The target was a DUF695 domain-containing protein from Stutzerimonas.

Target sequence: MENWDFYQANINDRVASIYLDLSFAVTAPDSHLPKLAWYWIKMDHPRSDGLSSDEELDRLNEHEDELISHLSNTRTKYVGRITTQGRREFYFYISEESSVQDVLRALIGENPRYLYQIGEKADPSWHHYFDVLYPGPNGLSQIKSRNA

Starting minibinder sequence: QSREQVLQEAKQKYLNLLAEYGEENGLSRDEVDFIFDKLEEILEKMSKEELEEFMKKSGEEAVEVVKESL

Modelled complex:
């Protein structure tokens, strides 16, 4: 069962919004998906603080829906995103045999919607999920306060 | 191929080349982002033909252009 929620943090002294599926804390790491993959986009109209603007929200959500649709056709788990410094960074785990280029080929296409960067690295223990995305005490407090 | 398409291609090319330059030269993500934002401003002012000529430059050469603009 999915459990998506969000919190704000500071990354390198810059505000960041982190949105993640908390349910993976119970089940991760998935030994079948030992590689972290990322897809970072440069937002067209970020706020001055580097977070997403209301003006761009619908297009960003539509693009994320397209990403999720493409990921659902592959052996992947979409675990979260970070919005900071004018970027939206999507994070998902893939199998050893997969490549992020292949997984994202149809989404990116010949005329990409956004300026973007992609990459992958081995992460069999899912350290990025637990140490970067998952909330610390401050983030957990934010989530509890909002849901209380 | 329209000017706007060529501009988008140039931006994507140098986003990638500046990321490589930053890793090779030990620059922080913030330093690379600053250089890219300045380069974007420069590219936005170019004609299609100027963009095509500019795209012959390496990442290092593009960084030199940004330095000269500061």
């Amino acid at each position: 069962m999915e459990n998506w929620d969000f919190y704000q943090a500071n990354i390198n002294d810059r505000v960041a919004s982190i949105y993640l599926d908390l349910s993976f804390a119970v089940t991760a790491p998935d030994s079948h998906l030992p590689k972290l993959a990322w897809y970072w986009i440069k937002m067209d109209h970020p706020r001055s603080d580097g977070l997403s603007s209301d003006e761009e929200l619908d297009r960003l959500n539509e693009h994320e829906d397209e990403l999720i649709s493409h990921l659902s056709n592959t052996r992947t788990k979409y675990v979260g995103r970070i919005t900071t410094q004018g970027r939206r960074e999507f994070y998902f785990y893939i199998s050893e045999e997969s490549s992020v280029q292949d997984v994202l080929r149809a989404l990116i296409g010949e005329n990409p919607r956004y300026l973007y960067q992609i990459g992958e690295k081995a992460d069999p223990s899912w350290h990025h999920y637990f140490d970067v995305l998952y909330p610390g005490p401050n983030g957990l407090s934010q989530i509890k306060s909002r849901n209380a | 191929q329209s000017r706007e398409q060529v501009l988008q291609e140039a931006k994507q090319k140098y986003l990638n080349l500046l990321a490589e330059y930053g890793e090779e030269n030990g620059l922080s993500r913030d330093e690379v982002d600053f250089i890219f934002d300045k380069l974007e401003e420069i590219l936005e002012k170019m004609s299609k033909e100027e963009l095509e000529e500019f795209m012959k430059k390496s990442g290092e050469e593009a960084v030199e252009v940004v330095k000269e603009s500061l």

All structures and changes in binding described here were predicted by computation, and none was measured.

The first variant changed binder Leu15 to Phe and Ala19 to Pro, both in helix 1. Predicted affinity was about the same as that of the starting design. Leu15 had rested against target Leu115 and Gln117, and the larger Phe also reached Lys42 and Tyr116, with a backbone hydrogen bond to Gln117. Pro19, like Ala, only grazed target Gln117. Losses elsewhere may have offset the gains: binder Arg29 and Asp33 let go of target Arg87, and Arg29 lost its hydrogen bond to target Gln117. The starting sequence remained the working design.

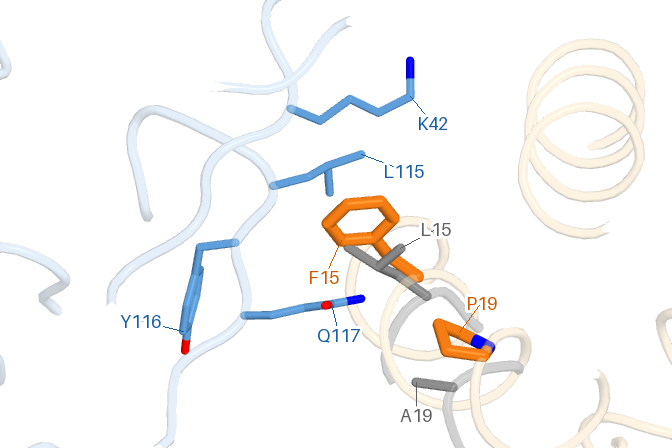
Leu15 to Phe and Ala19 to Pro, with old side chains in gray, new ones in orange, and target Lys42, Leu115, Tyr116 and Gln117 in blue. These views use one predicted model apiece and draw its polar contacts as dashes; a bond that most other predictions lack is treated as absent in the text.

Changing binder Leu15 to Lys and Asp30 to Glu hurt predicted binding badly, and the pair was dropped. Asp30, in helix 2, had formed a salt bridge with target Arg14 and a hydrogen bond with Gln85. The variant could not be placed reliably, so its contacts were unknown, but a charge beside the nonpolar target Leu115 was a plausible cost.

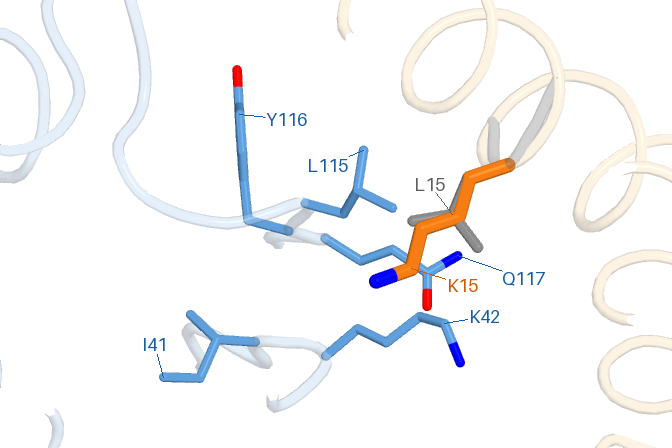
Leu15 to Lys, overlaid on the earlier pose, with target Ile41, Lys42, Leu115, Tyr116 and Gln117.

The binder with Leu15 to Arg and Arg29 to Lys looked like a large step backward in the prediction. Arg29, in helix 2, had lain against target Trp40 and Arg87 and hydrogen-bonded to Gln117. No dependable arrangement emerged for the variant. Lys preserved the charge at position 29, so suspicion fell again on a charged residue 15, although neither change was isolated.

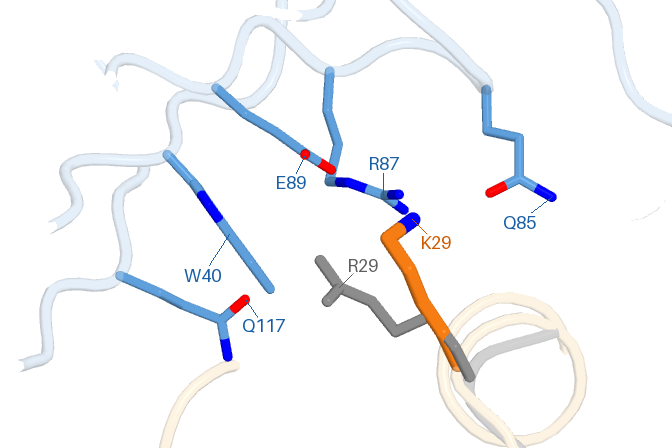
Arg29 to Lys, overlaid on the earlier pose, with target Trp40, Gln85, Arg87, Glu89 and Gln117.

What binder Asp30 to Asn and Phe36 to Leu did to predicted binding was reduce it. Asn removed the charge that had paired with target Arg14, while Leu replaced a helix 2 ring that had covered target Lys42 and Leu115. Either loss could have mattered, and the modelled complex was too uncertain to distinguish them.

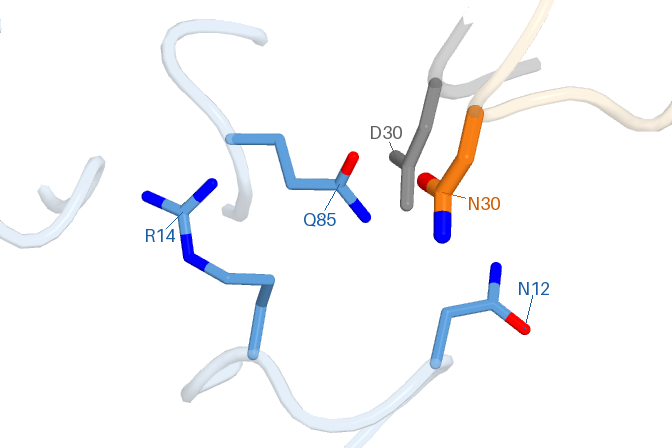
Asp30 to Asn, with target Asn12, Arg14 and Gln85.

Given Leu15 to Arg and Arg29 to Tyr in the binder, binding was expected to be greatly diminished. There was no trustworthy structure to show whether Tyr took over the contact with target Trp40. Every variant with a positive residue 15 had now fared poorly, whatever its partner change, suggesting that the patch around target Leu115 preferred a nonpolar neighbor.

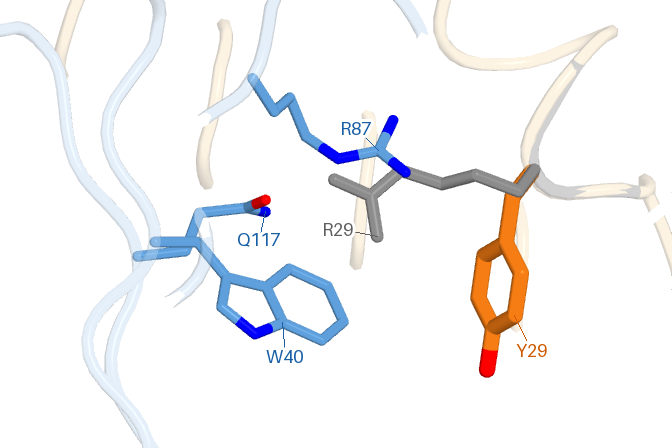
Arg29 to Tyr, overlaid on the earlier pose, with target Trp40, Arg87 and Gln117.

Carrying Gln12 to Gly in helix 1, the binder formed a predicted interaction far weaker than that of the working design. Gln12 had fitted against target Leu115 and Tyr116 and hydrogen-bonded to the Tyr116 backbone. The variant's placement was unresolved, but Gly has no side chain for either job and also tends to loosen a helix.

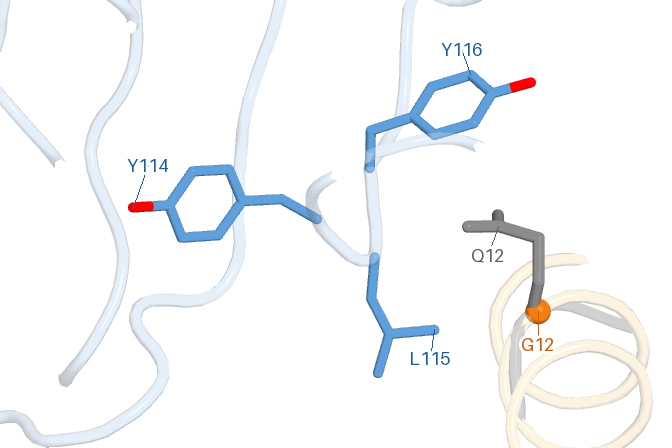
Gln12 to Gly, overlaid on the earlier pose, with target Tyr114, Leu115 and Tyr116.

The next variant combined binder Lys11 to Thr, in helix 1, with Asp33 to Ser, in helix 2. Computed affinity was sharply lowered. Lys11 had leaned on target Leu115, and Asp33 had formed a salt bridge with target Arg87. The short, neutral replacements may have lost both contacts, though no reliable structure was available to check.

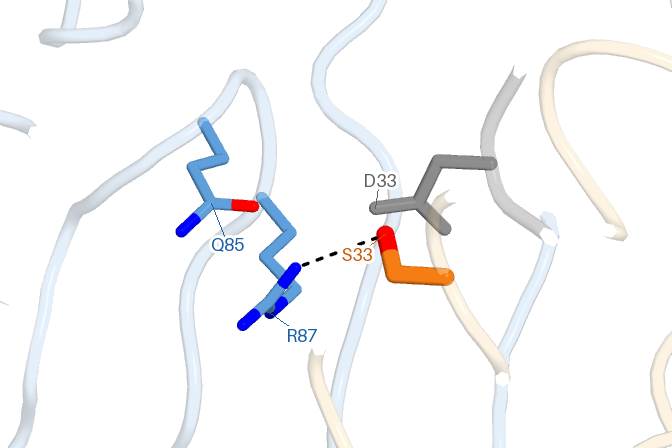
Asp33 to Ser, with target Gln85 and Arg87.

Changing binder Asp30 to Glu and Asp33 to Asn helped predicted binding, and this variant became the working design. The longer Glu30 kept the salt bridge with target Arg14 but gave up the hydrogen bond to Gln85. Asn33 held target Arg87 by a hydrogen bond in place of a salt bridge. Meanwhile, binder Arg29 left target Arg87 and Gln117 and paired with Glu89. Trading a like-charged neighbor for an opposite charge may have contributed, but neither change could be credited alone.

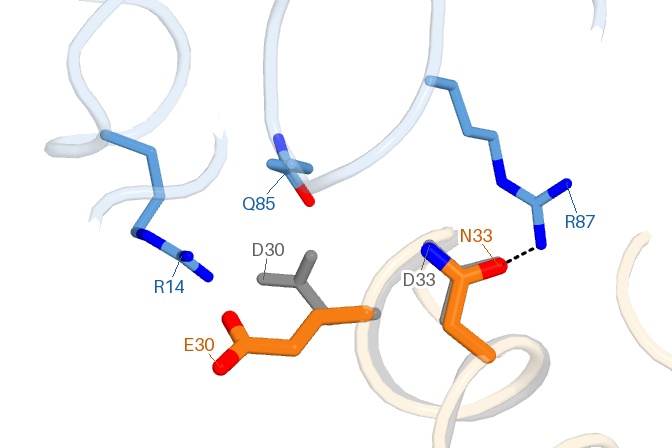
Asp30 to Glu and Asp33 to Asn, with target Arg14, Gln85 and Arg87.

The binder with Arg29 to Ile looked like a step backward in the prediction and was set aside. Ile made a nonpolar contact with target Trp40, which apparently did not repay the loss of the salt bridge with Glu89.

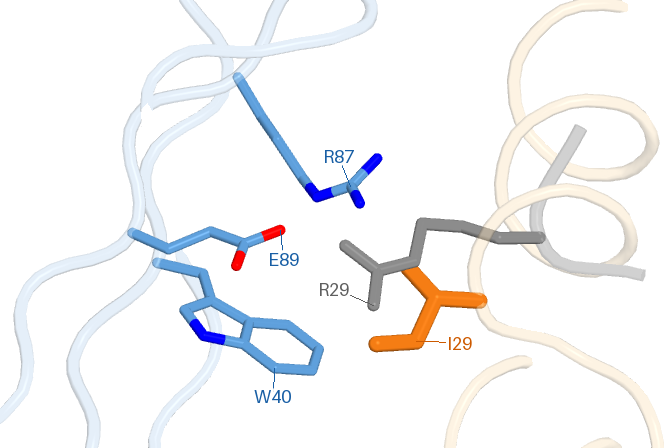
Arg29 to Ile, with target Trp40, Arg87 and Glu89.

The effect of binder Asn33 to Gln and Phe36 to Tyr was to reduce modelled binding. Gln33 preserved the hydrogen bond to target Arg87, whereas Tyr36 stayed on target Lys42 but lost Leu115. The added hydroxyl may have suited that nonpolar contact poorly, although a cost from the longer Gln could not be excluded.

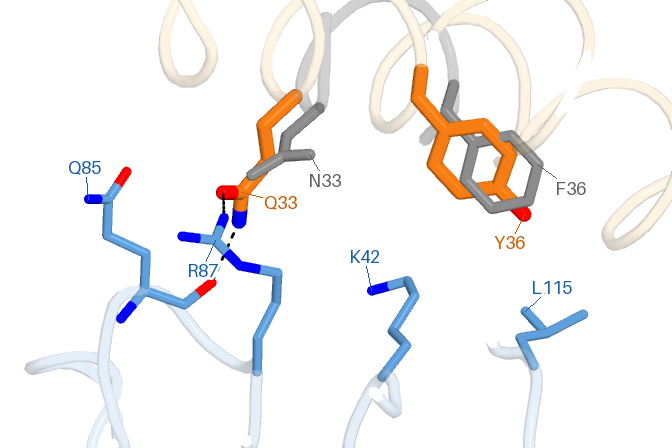
Asn33 to Gln and Phe36 to Tyr, with target Lys42, Gln85, Arg87 and Leu115.

Given Ala19 to Asn in the binder, binding was expected to be diminished, so Ala stayed. Ala had scarcely reached target Gln117, while Asn both lay against it and formed a hydrogen bond. These added contacts did not explain the result.

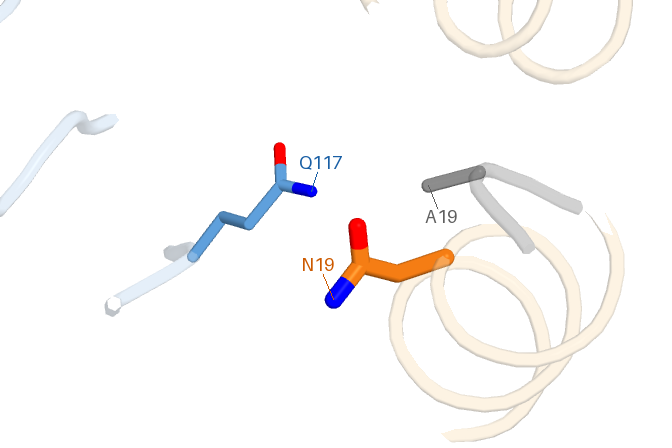
Ala19 to Asn, with target Gln117.

With Phe36 to Glu, the binder made a weaker predicted interaction than the working design did. Glu36 formed a salt bridge with target Arg87, and binder Asn33 gained a hydrogen bond to target Gln85, but the packing against Lys42 and Leu115 was gone. Together with the Leu and Tyr variants, this suggested that the fit of a plain aromatic ring was worth more here than new polar contacts.

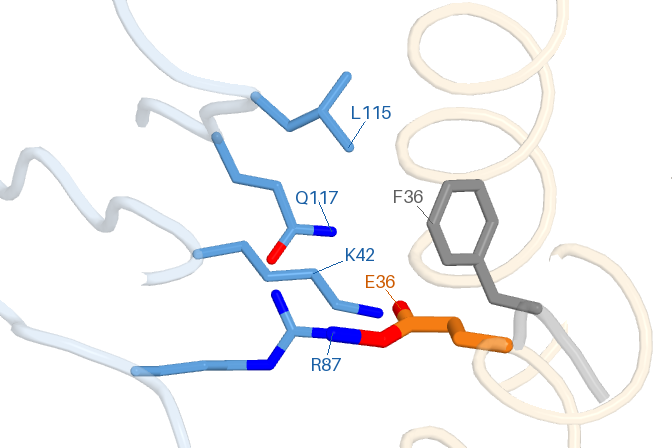
Phe36 to Glu, with target Lys42, Arg87, Leu115 and Gln117.

Another variant changed binder Gln12 to Tyr and Asn16 to Val, both in helix 1. Predicted affinity fell steeply, and the binding geometry was left in doubt. Asn16 had only brushed target Tyr116 and Gln117, whereas Gln12 had hydrogen-bonded to the Tyr116 backbone. Losing that bond was the likelier cause, in keeping with the Gly variant, though Val could have contributed.

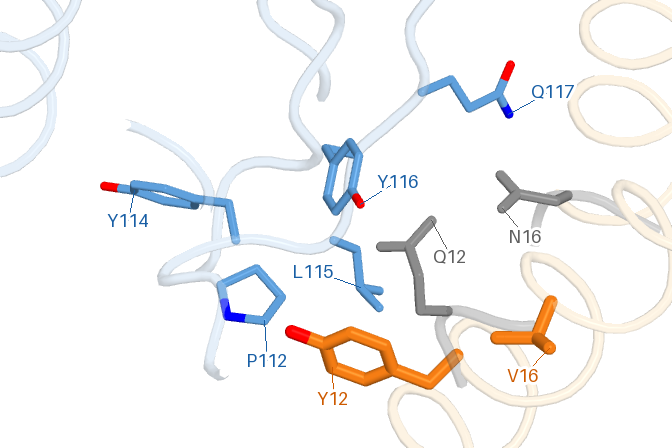
Gln12 to Tyr and Asn16 to Val, with target Pro112, Tyr114, Leu115, Tyr116 and Gln117.

Changing binder Gln8 to Asp and Glu30 to Asp hurt predicted binding. Gln8, in helix 1, had made only glancing contact with target Pro112 and Leu115, while Glu30 had paired with target Arg14. A shorter acid might have reached Arg14 less well, or a new charge near Leu115 might have been unwelcome. The uncertain structure left both possibilities open.

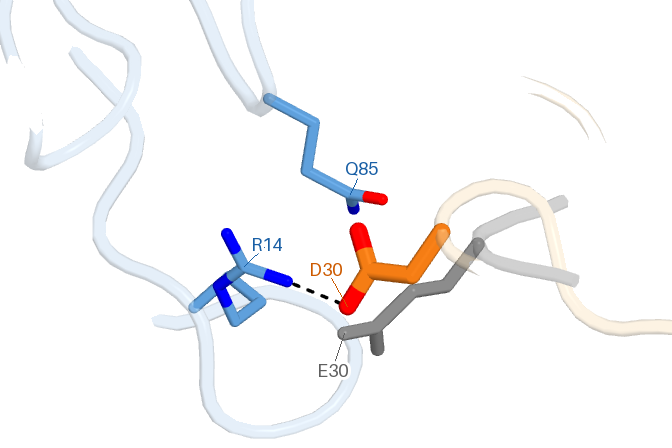
Glu30 to Asp, with target Arg14 and Gln85.

The binder with Glu30 to Ser looked like a setback for predicted affinity. The small, neutral Ser lost the salt bridge with target Arg14 and merely skimmed Asn12 and Gln85. Because this change was made alone, it gave more direct support for an acid at position 30.

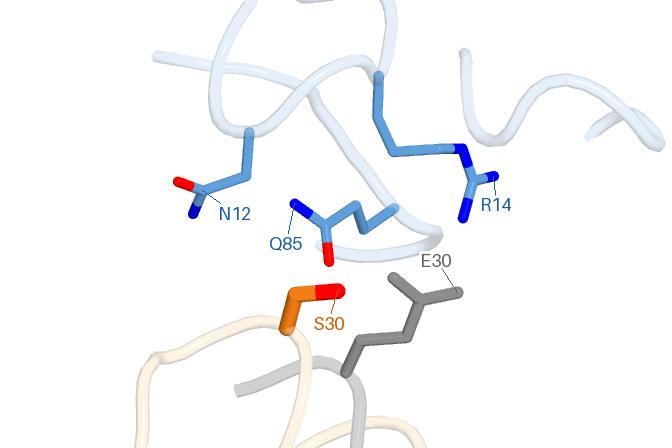
Glu30 to Ser, with target Asn12, Arg14 and Gln85.

What binder Glu30 to Lys and Glu40 to Lys did to computed binding was reduce it severely. These helix 2 acids had formed salt bridges with target Arg14 and Lys42, respectively. The variant found no convincing position on the target, probably because reversing the charges turned attraction into repulsion.

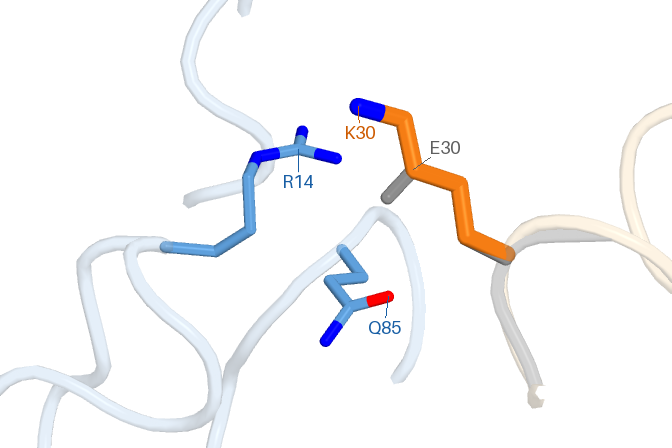
Glu30 to Lys, overlaid on the earlier pose, with target Arg14 and Gln85.

Given binder Leu15 to Phe and Ala19 to Asn, binding was expected to improve, and both changes entered the working design. Leu15 had contacted target Leu115, Tyr116 and Gln117. Phe kept the first two and extended to Lys42 and Arg87, whose long side chains can lie against a ring. Asn19 rested on target Gln117 and hydrogen-bonded to Arg87. Elsewhere, binder Ser28 met target Asn12 and binder Arg29 met target Thr84 and Gln85, while binder Glu40 lost its salt bridge.

Since Asn19 alone had been unfavorable in the same background, adding Phe15 made the difference. Whether Phe needed Asn19 was unknown, as its earlier, neutral appearance had been with Pro19 in the starting design.

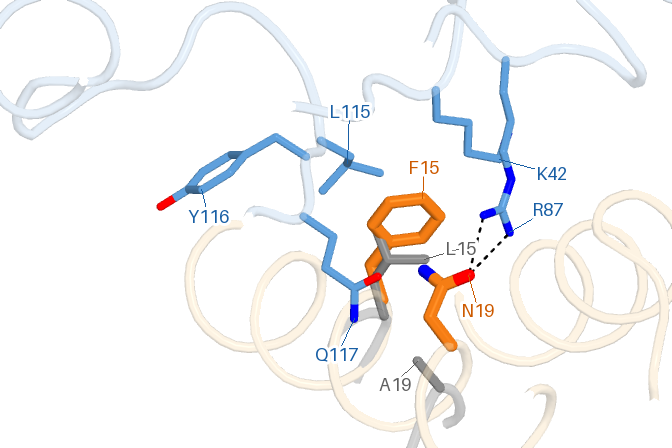
Leu15 to Phe and Ala19 to Asn, with target Lys42, Arg87, Leu115, Tyr116 and Gln117.

Carrying Arg29 to Ile in this new background, the binder formed a stronger predicted interaction than the working design, and the change was kept. Arg29 had lain against target Thr84, Gln85, Arg87 and Glu89, with a backbone hydrogen bond to Gln85 and a salt bridge to Glu89. Ile retained only the packing against Gln85 and Arg87. Binder Phe15 shifted from target Arg87 to Gln117, Asn19 lost its hydrogen bond, and Ser28 left target Asn12.

The same change had been unfavorable earlier, when Arg29 was not pressed against target Arg87 and Ile settled on Trp40. Here it may have relieved repulsion between the two arginines, although the contacts alone did not establish this.

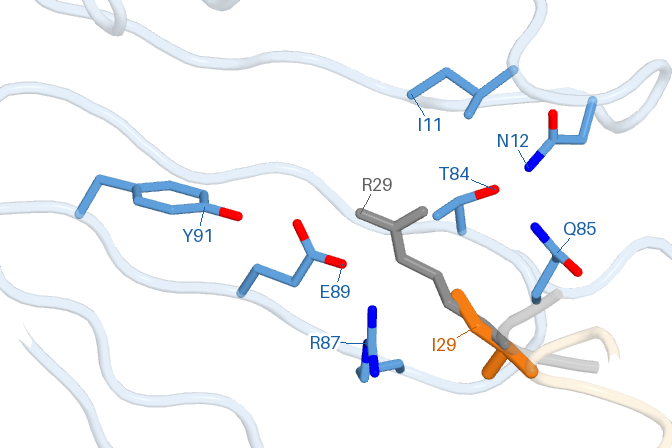
Arg29 to Ile, with target Ile11, Asn12, Thr84, Gln85, Arg87, Glu89 and Tyr91.

This variant was the best design overall, carrying Leu15 to Phe, Ala19 to Asn, Arg29 to Ile, Asp30 to Glu and Asp33 to Asn. It was predicted to bind far better than the starting design, and its interface was modelled with confidence.

Final sequence: QSREQVLQEAKQKYFNLLNEYGEENGLSIEEVNFIFDKLEEILEKMSKEELEEFMKKSGEEAVEVVKESL

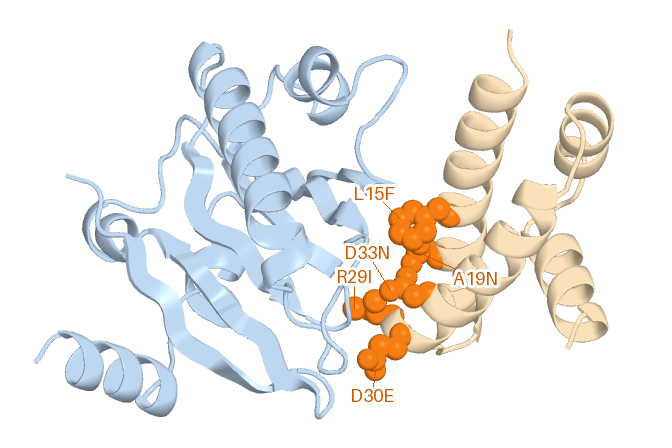
The whole final complex, with the target in pale blue, the binder in pale orange, and side chains that differ from the start as orange spheres.

Against this target, the predictions favored a binder that covered Leu115 and Lys42 with nonpolar rings, supplied by Phe15 and Phe36. Beside them, they favored binder Gln12 for its hydrogen bond to the target Tyr116 backbone. Acids faced the target's positive charges, with binder Glu30 paired to Arg14 and binder Asp37, which was never varied, paired to Lys42. Near target Gln85, Arg87 and Gln117, the preferred design used neutral side chains. Binder Asn33 ended against target Lys42 with a hydrogen bond to the Gln85 backbone, while Ile29 and Asn19 were favorable only in some combinations.

The predictions argued against a positive charge at binder position 15, replacing Gln12 or Phe36, and removing or reversing the charge facing target Arg14. They did not reliably reward an added hydrogen bond or salt bridge, and they favored retesting a rejected change once nearby residues had been altered.